# Designing a nanobody against a Strongyloidea TPR protein

The surface this nanobody covered was mostly helical, with leucine and methionine side chains lying among asparagines and charged residues. It belonged to a TPR_REGION domain-containing protein from Strongyloidea.

Target sequence: MVTKLTSAESLKDAGNDAMKREQWKEANDCYTDALHLTSDDDKTLRATLYRNRSLSRLKQGDFEGAESDCTKGMR

Starting nanobody: QVQLQESGGGLVQAGGSLRLSCAASGNIDSADLYGWYRQAPGKERELVAGITGDGLTLYADSVKGRFTISRDNAKNTVYLQMNSLKPEDTAVYYCAVQKFLGYDDSGEYDYWGQGTQVTVSS

In silico complex, binder last:
């Protein structure tokens, strides 16, 4: 778990692939892991990750988490 | 290519109602998220309500129970019914579409309208 080849961008792509397969929990976990690999300077990527996670959370019925992530995706 | 056209904004007294419409052109699939966002003077843009292609909805806490988002798939149009309006709801309201299944982060899957002013007077 220390390699940059498993970068935030690659985890985002893995999450997107999970969303295509309707694996909402897997997607959520991928986006969460991607966020942990970002820094505060990755504003665009972090906004994208939060936005994508809000959708996976909505699909899982986590409406409160989805709303929180939508707000963070605007920042 | 998606184009968004907003309508329904205006001036209304507190307690009143407005209905915003956002007509989308282009190909929108079931993974898309339609969002209504607003930005008041001096504040950051915030999500107000969202609806997915398969009908799942979400709302900001500040508008729950007062606003209702809905979608007419045949017309490719999203509505925001705003009831019990308060002066705090005064903002420019933007429609946005996020095409998730594109998997492309180039920004071509994030589309925004030009905004419509909603002004709620006391």
């Amino acid at each position: 778990m220390v390699t940059k080849l498993t970068s935030a961008e690659s985890l985002k792509d893995a999450g997107n692939d999970a969303m295509k397969r309707e694996q909402w929990k897997e997607a959520n976990d991928c986006y969460t892991d991607a966020l942990h690999l970002t820094s505060d300077d990755d504003k665009t990527l972090r906004a994208t990750l939060y936005r994508n996670r809000s959708l996976s959370r909505l699909k899982q019925g986590d409406f409160e988490g989805a709303e929180s992530d939508c707000t963070k995706g605007m920042r | 290519q998606v184009q968004l056209q907003e309508s329904g904004g205006g001036l209304v007294q507190a307690g009143g109602s407005l209905r915003l419409s956002c007509a989308a052109s282009g190909n929108i699939d079931s993974a898309d998220l339609y969002g209504w966002y607003r930005q008041a003077p001096g504040k950051e843009r915030e999500l107000v309500a969202g609806i997915t292609g398969d009908g799942l909805t979400l709302y900001a806490d500040s508008v729950k129970g007062r606003f209702t988002i809905s979608r007419d798939n045949a017309k490719n149009t999203v509505y925001l019914q705003m009831n019990s309006l308060k002066p705090e709801d005064t903002a420019v309201y933007y429609c946005a579409v996020q095409k998730f299944l594109g998997y492309d982060d180039s920004g071509e899957y994030d589309y925004w309208g030009q905004g419509t002013q909603v002004t709620v007077s006391s």

Every structure and outcome here came from a computer prediction of the interface, and nothing was measured in a lab. Residues are numbered sequentially along each chain. All mutations were in the binder, whose variable loops are CDR1, CDR2 and CDR3. Each variant was built on and compared with the baseline, the best design so far, and was kept only if it came out ahead.

1. Leucine 56 to glycine in CDR2, with glutamine 98 to glutamate and tyrosine 109 to serine in CDR3, was computed to be unfavorable. Leu56 had rested against target Leu58 and Lys59, and Gln98 against target Arg51. The variant could not be placed reliably, so its contacts were unknown.

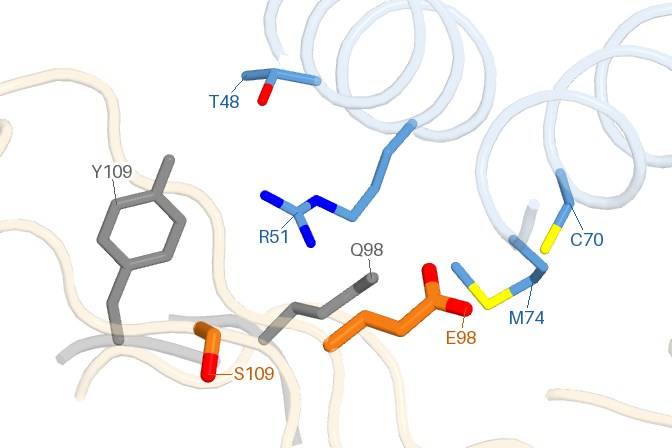
Glutamine 98 to glutamate and tyrosine 109 to serine near target Thr48 and Arg51, with old side chains gray, new ones orange and target residues blue. These views use one predicted model apiece and draw its polar contacts as dashes; the description keeps to bonds found in a majority of the models.

2. Predicted affinity decreased with leucine 58 to tryptophan, glutamine 98 to tryptophan and phenylalanine 100 to arginine. Binder Leu58 had met target Leu58 and Glu67, while Phe100 had covered target Met19, Asn52 and Leu55. The larger side chains may have fitted poorly, but no dependable structure emerged.

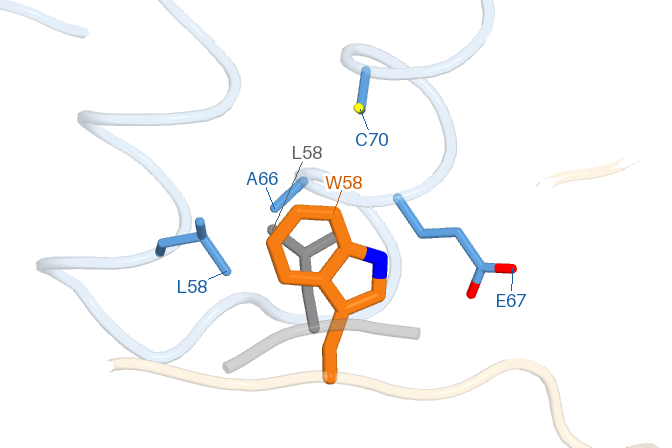
Leucine 58 to tryptophan near target Leu58 and Glu67.

3. Leucine 101 to glutamine, tyrosine 103 to glutamate and tyrosine 109 to methionine, all in CDR3, left the prediction about level. Gln101 gained hydrogen bonds to target Asn16, Thr48 and Asn52, and Glu103 replaced ring packing with a salt bridge to target Lys20. Such bonds may only have repaid the cost of shedding water.

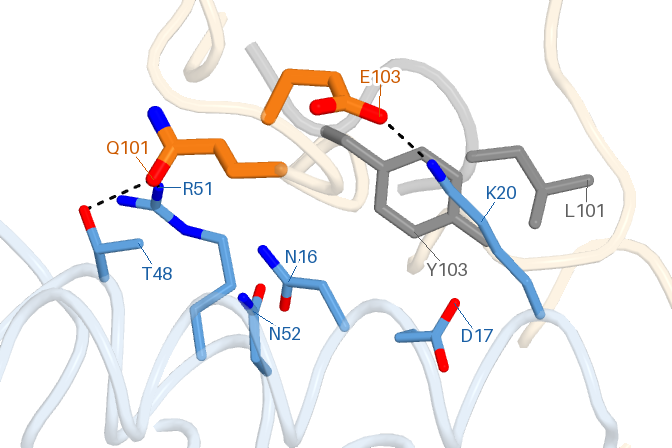
Tyrosine 103 to glutamate and leucine 101 to glutamine near target Lys20 and Thr48.

4. Threonine 57 to methionine, phenylalanine 100 to glutamine and tyrosine 103 to glycine were together computed to be neutral. Gln100 only grazed target Leu55, and Gly103 lost target Asn16 and Lys20. The contacts did not explain why removing both rings cost so little.

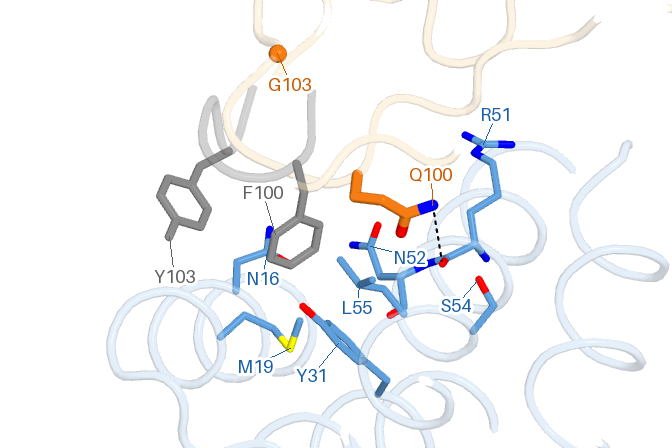
Phenylalanine 100 to glutamine and tyrosine 103 to glycine near target Asn16 and Leu55.

5. Leucine 58 to asparagine, phenylalanine 100 to leucine and aspartate 105 to phenylalanine came out behind in the prediction. Binder Leu58 and Phe100 had both packed into the interface, whereas Asp105 had merely brushed target Thr48. The new arrangement was too uncertain to interpret.

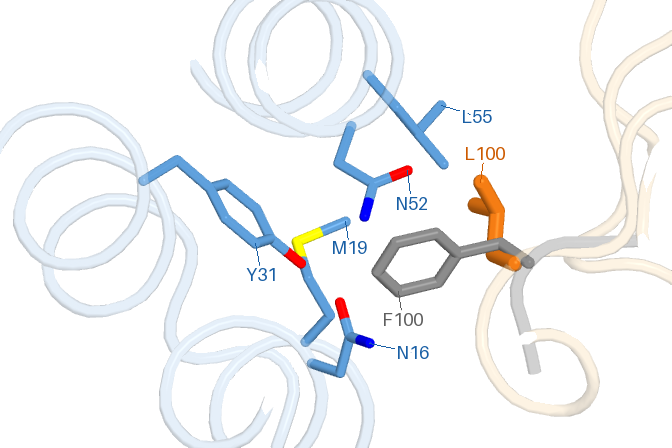
Phenylalanine 100 to leucine, overlaid on the earlier pose, near target Met19 and Leu55.

6. Predicted affinity increased with leucine 56 to isoleucine, phenylalanine 100 to leucine and aspartate 110 to leucine. Ile56 still touched target Leu58 and Lys59. Leu100 lay against target Leu55 and formed a backbone hydrogen bond with target Asn52. In CDR3, position 110 traded a salt bridge with target Arg51 for contact with target Met74, plausibly extending the hydrophobic cover supplied by framework Tyr37 and Trp112. This became the baseline.

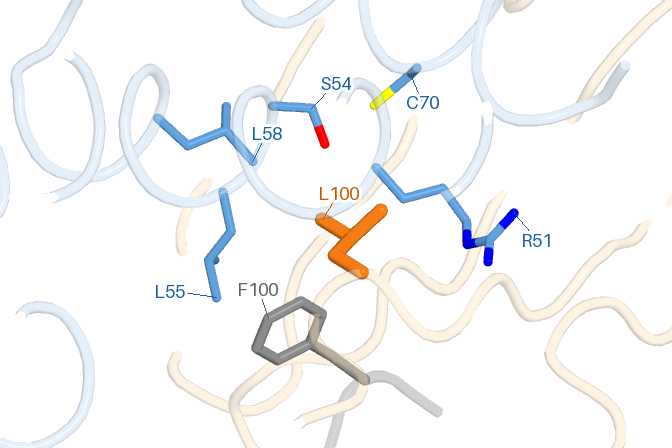
Phenylalanine 100 to leucine near target Arg51 and Leu55, with the old binder overlaid on the new pose.

7. Alanine 31 to serine in CDR1, leucine 58 to methionine and tyrosine 109 to serine were computed to be unfavorable. Met58 reached target Ala66 but lost target Phe63 and Glu67, and Leu100 lost its backbone bond. New hydrogen bonds from Ser109 and Gln98 to target Arg51 apparently did not compensate.

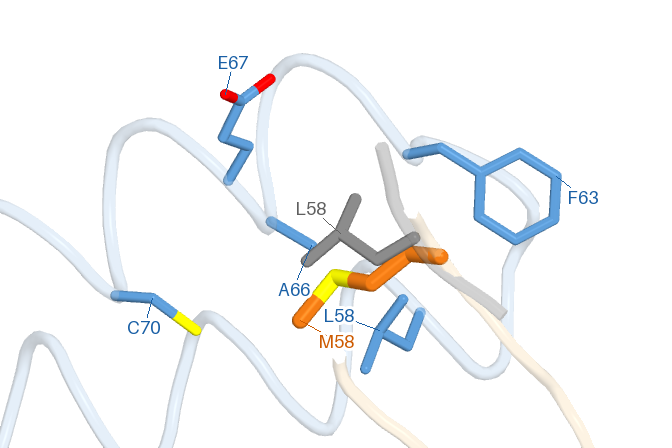
Leucine 58 to methionine near target Phe63, Ala66 and Glu67.

8. Tyrosine 34 to methionine, leucine 100 back to phenylalanine and tyrosine 109 to serine came out ahead in the prediction. Phe100 settled against target Met19, a good partner for an aromatic ring, and Ser109 hydrogen bonded to target Arg51 where tyrosine had packed. Position 34 made no lasting contact either way. Elsewhere, Leu33 reached target Leu55, and Gln98 hydrogen bonded to target Arg51 and Ser54. All three mutations were carried forward.

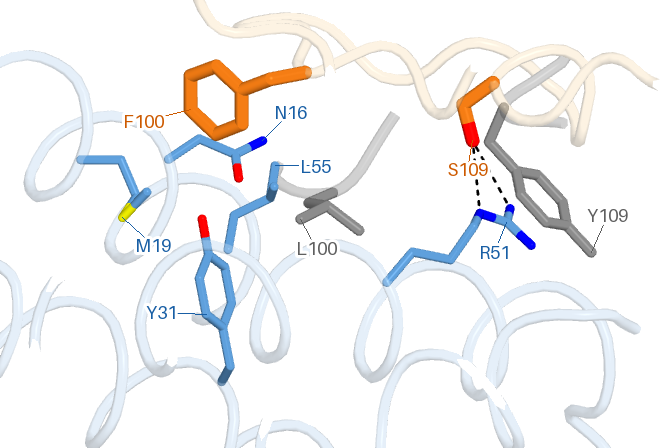
Leucine 100 to phenylalanine and tyrosine 109 to serine near target Met19 and Arg51, with the old binder overlaid on the new pose.

9. With phenylalanine 100 to leucine, glycine 102 to proline and leucine 110 to aspartate, predicted affinity decreased. Asp110 regained its salt bridge and Pro102 touched target Asn16, but the binder shifted. Positions 33, 100 and 110 lost target Leu55, Met19 and Met74, respectively, suggesting that hydrophobic packing mattered more.

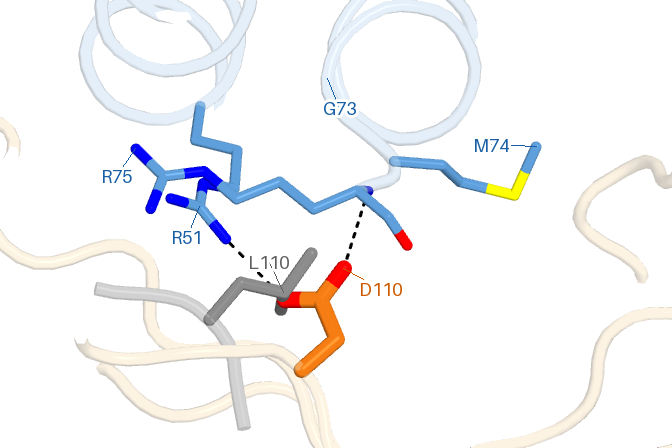
Leucine 110 to aspartate near target Arg51, Met74 and Arg75.

10. Phenylalanine 100 to asparagine, aspartate 104 to tyrosine and leucine 110 to phenylalanine fell behind in the prediction. The small, polar Asn100 gave up target Met19, and Phe110 kept target Met74 but left target Arg51. Either loss could have contributed, while Tyr104 found no stable partner.

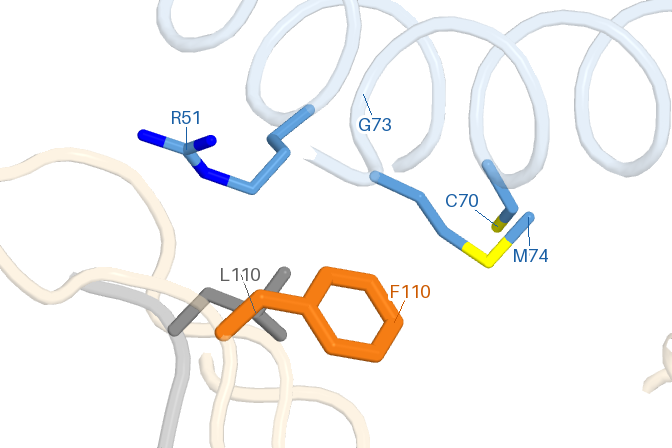
Leucine 110 to phenylalanine near target Gly73 and Met74.

11. Leucine 58 to asparagine, glutamine 98 to methionine and leucine 110 to aspartate were computed to be strongly unfavorable. Binder Leu58 had nestled among target Leu58, Phe63, Ala66 and Glu67, and Leu110 against target Arg51 and Met74. Polar replacements probably suited these sites poorly, though no trustworthy pose was available to check.

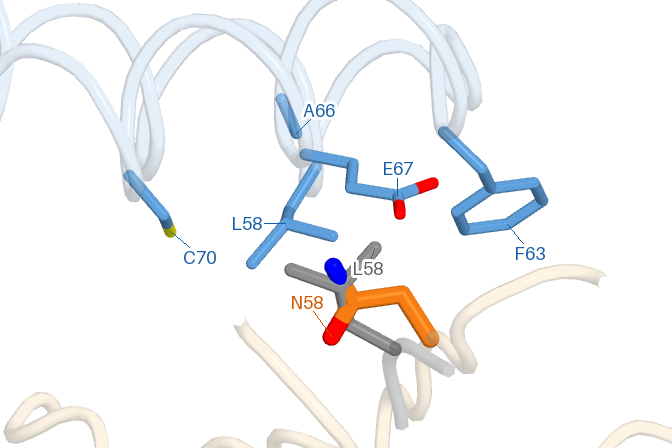
Leucine 58 to asparagine near target Leu58, Phe63 and Ala66.

12. Predicted affinity decreased after alanine 31 to isoleucine, isoleucine 56 to asparagine and leucine 101 to alanine. Ile31 and Ala101 made little or no contact. Asn56 met target Phe63 instead of target Leu58 and Lys59, whose hydrocarbon portions probably suited isoleucine better.

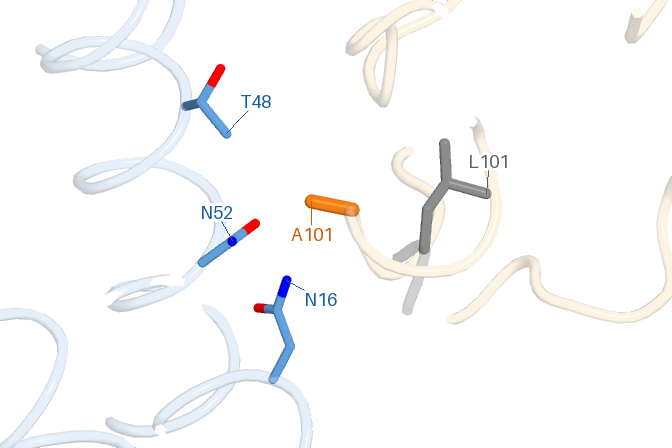
Leucine 101 to alanine near target Asn16, Thr48 and Asn52.

13. The CDR3 mutations leucine 101 to phenylalanine, glycine 102 to aspartate and glycine 107 to methionine came out behind in the prediction. Phe101 sat more firmly against target Asn16, and the other two stayed clear, so the contacts offered no explanation. The loop may have needed its flexible glycines.

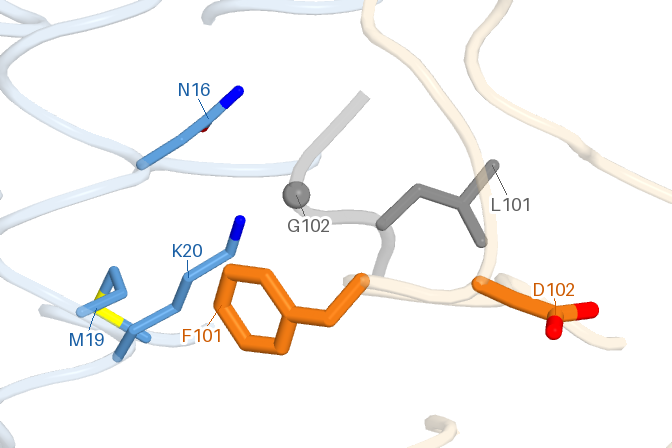
Leucine 101 to phenylalanine and glycine 102 to aspartate near target Asn16 and Lys20.

14. Aspartate 54 to glutamate, phenylalanine 100 to histidine and serine 109 to tyrosine sharply decreased predicted affinity. In CDR2, Glu54 preserved the salt bridge to target Lys59. The likelier costs were that His100 lost target Met19, Tyr109 exchanged the hydrogen bond to target Arg51 for contact with target Thr48, and binder Leu58 slipped off target Phe63 and Ala66.

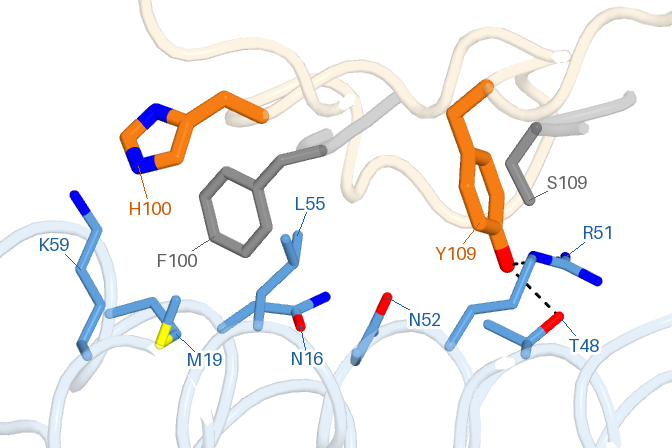
Serine 109 to tyrosine and phenylalanine 100 to histidine near target Met19, Thr48 and Arg51.

15. Glutamine 98 to leucine, glycine 102 to proline and leucine 110 to aspartate came out far behind in the prediction. Leu98 stayed against target Arg51 without glutamine's hydrogen bonds, Asp110 left target Met74, and Phe100 left target Met19. New salt bridges to target Arg51 and Lys12 seemingly could not offset this.

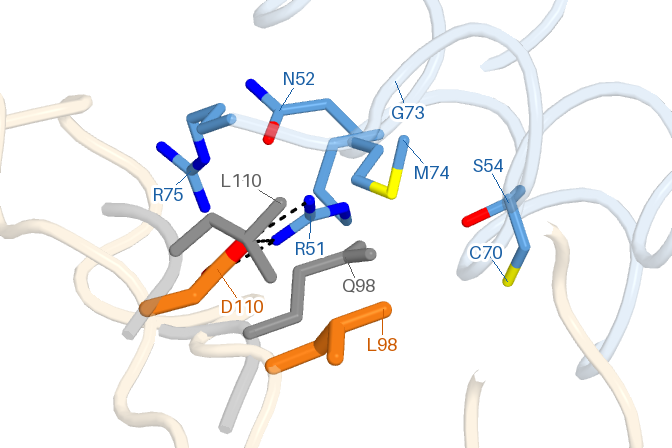
Glutamine 98 to leucine and leucine 110 to aspartate near target Arg51 and Met74.

16. Aspartate 29 to phenylalanine, glutamine 98 to isoleucine and leucine 101 to proline were computed to be favorable. Ile98 gave up hydrogen bonding and lay against target Arg51 and Leu55. Pro101 fitted against target Asn16, Met19 and Asn52, where leucine had hardly made contact, and Phe100 additionally reached target Trp24. Proline's rigid ring may have helped seat the loop. Phe29, in CDR1, made no stable contact. This variant became the baseline.

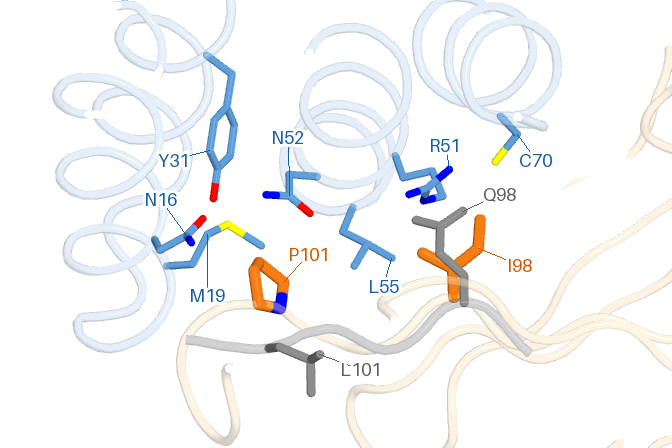
Leucine 101 to proline and glutamine 98 to isoleucine near target Met19, Arg51 and Leu55.

17. With leucine 33 to phenylalanine, tyrosine 59 to glycine and serine 109 to tyrosine, predicted affinity decreased steeply. Phe33 added contact with target Leu58, but Tyr109 again forfeited the hydrogen bond to target Arg51, and Tyr37 lost its packing against target Cys70. Gly59 still skimmed target Glu67 but may have loosened CDR2.

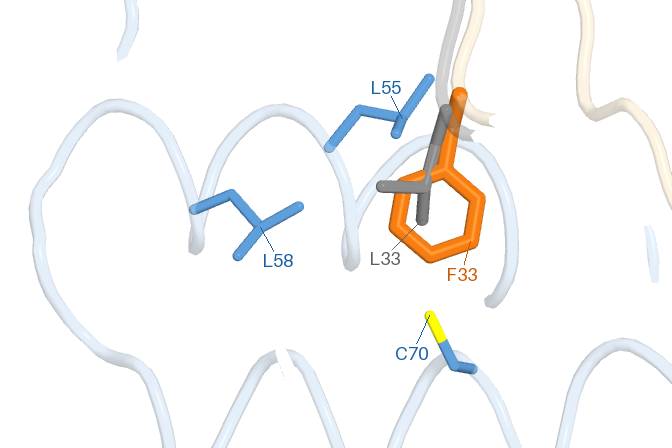
Leucine 33 to phenylalanine near target Leu55 and Leu58.

18. Threonine 52 to glutamine, isoleucine 56 to arginine and leucine 58 to tyrosine, all in CDR2, were computed to be highly unfavorable. Gln52 gained a hydrogen bond to target Lys59, but Arg56 put a positive charge beside that lysine, probably repelling it. Tyr58 also lost target Ala66 and Glu67.

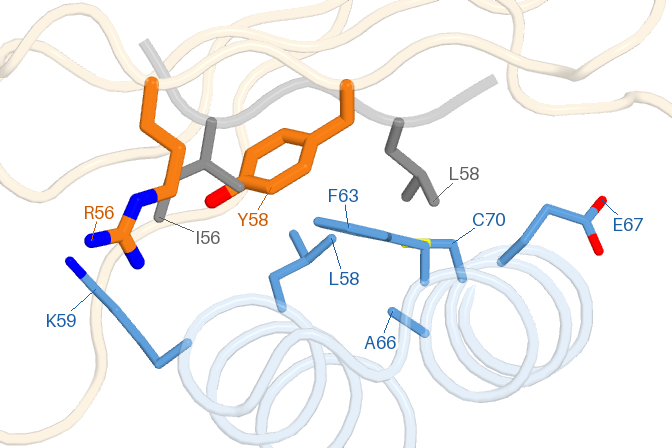
Leucine 58 to tyrosine and isoleucine 56 to arginine near target Lys59 and Phe63.

The best design was variant 16, which came out far ahead of the start in the prediction and had a confidently modelled interface. It differed from the start by Phe29, Met34, Ile56, Ile98, Pro101, Ser109 and Leu110.

Final nanobody: QVQLQESGGGLVQAGGSLRLSCAASGNIFSADLMGWYRQAPGKERELVAGITGDGITLYADSVKGRFTISRDNAKNTVYLQMNSLKPEDTAVYYCAVIKFPGYDDSGESLYWGQGTQVTVSS

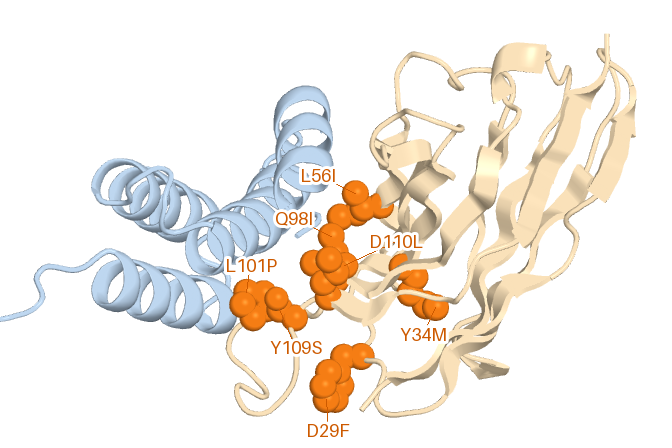
The final complex, with the target pale blue, the binder pale orange and side chains that differ from the start as orange spheres.

Because mutations always came in groups, the preferences of single positions remain inferences. Overall, the predictions favored hydrophobic side chains of moderate size: binder Ile56 against target Leu58 and Lys59, binder Leu58 beside target Phe63 and Ala66, Ile98 against target Arg51 and Leu55, and Leu110 joining framework Tyr37, Arg45 and Trp112 around target Met74. They also favored Phe100 and Pro101 over target Met19. The supporting polar contacts were an acidic residue at 54 facing target Lys59 and a small hydroxyl at 109 facing target Arg51, although Ser109 also appeared in variants that fell behind.

The predictions disfavored variants with glycine, asparagine or arginine at binder position 56, any tested replacement at 58, or a return to aspartate at 110. On this surface, a new salt bridge appeared to be a poor trade for packing against the target's methionines.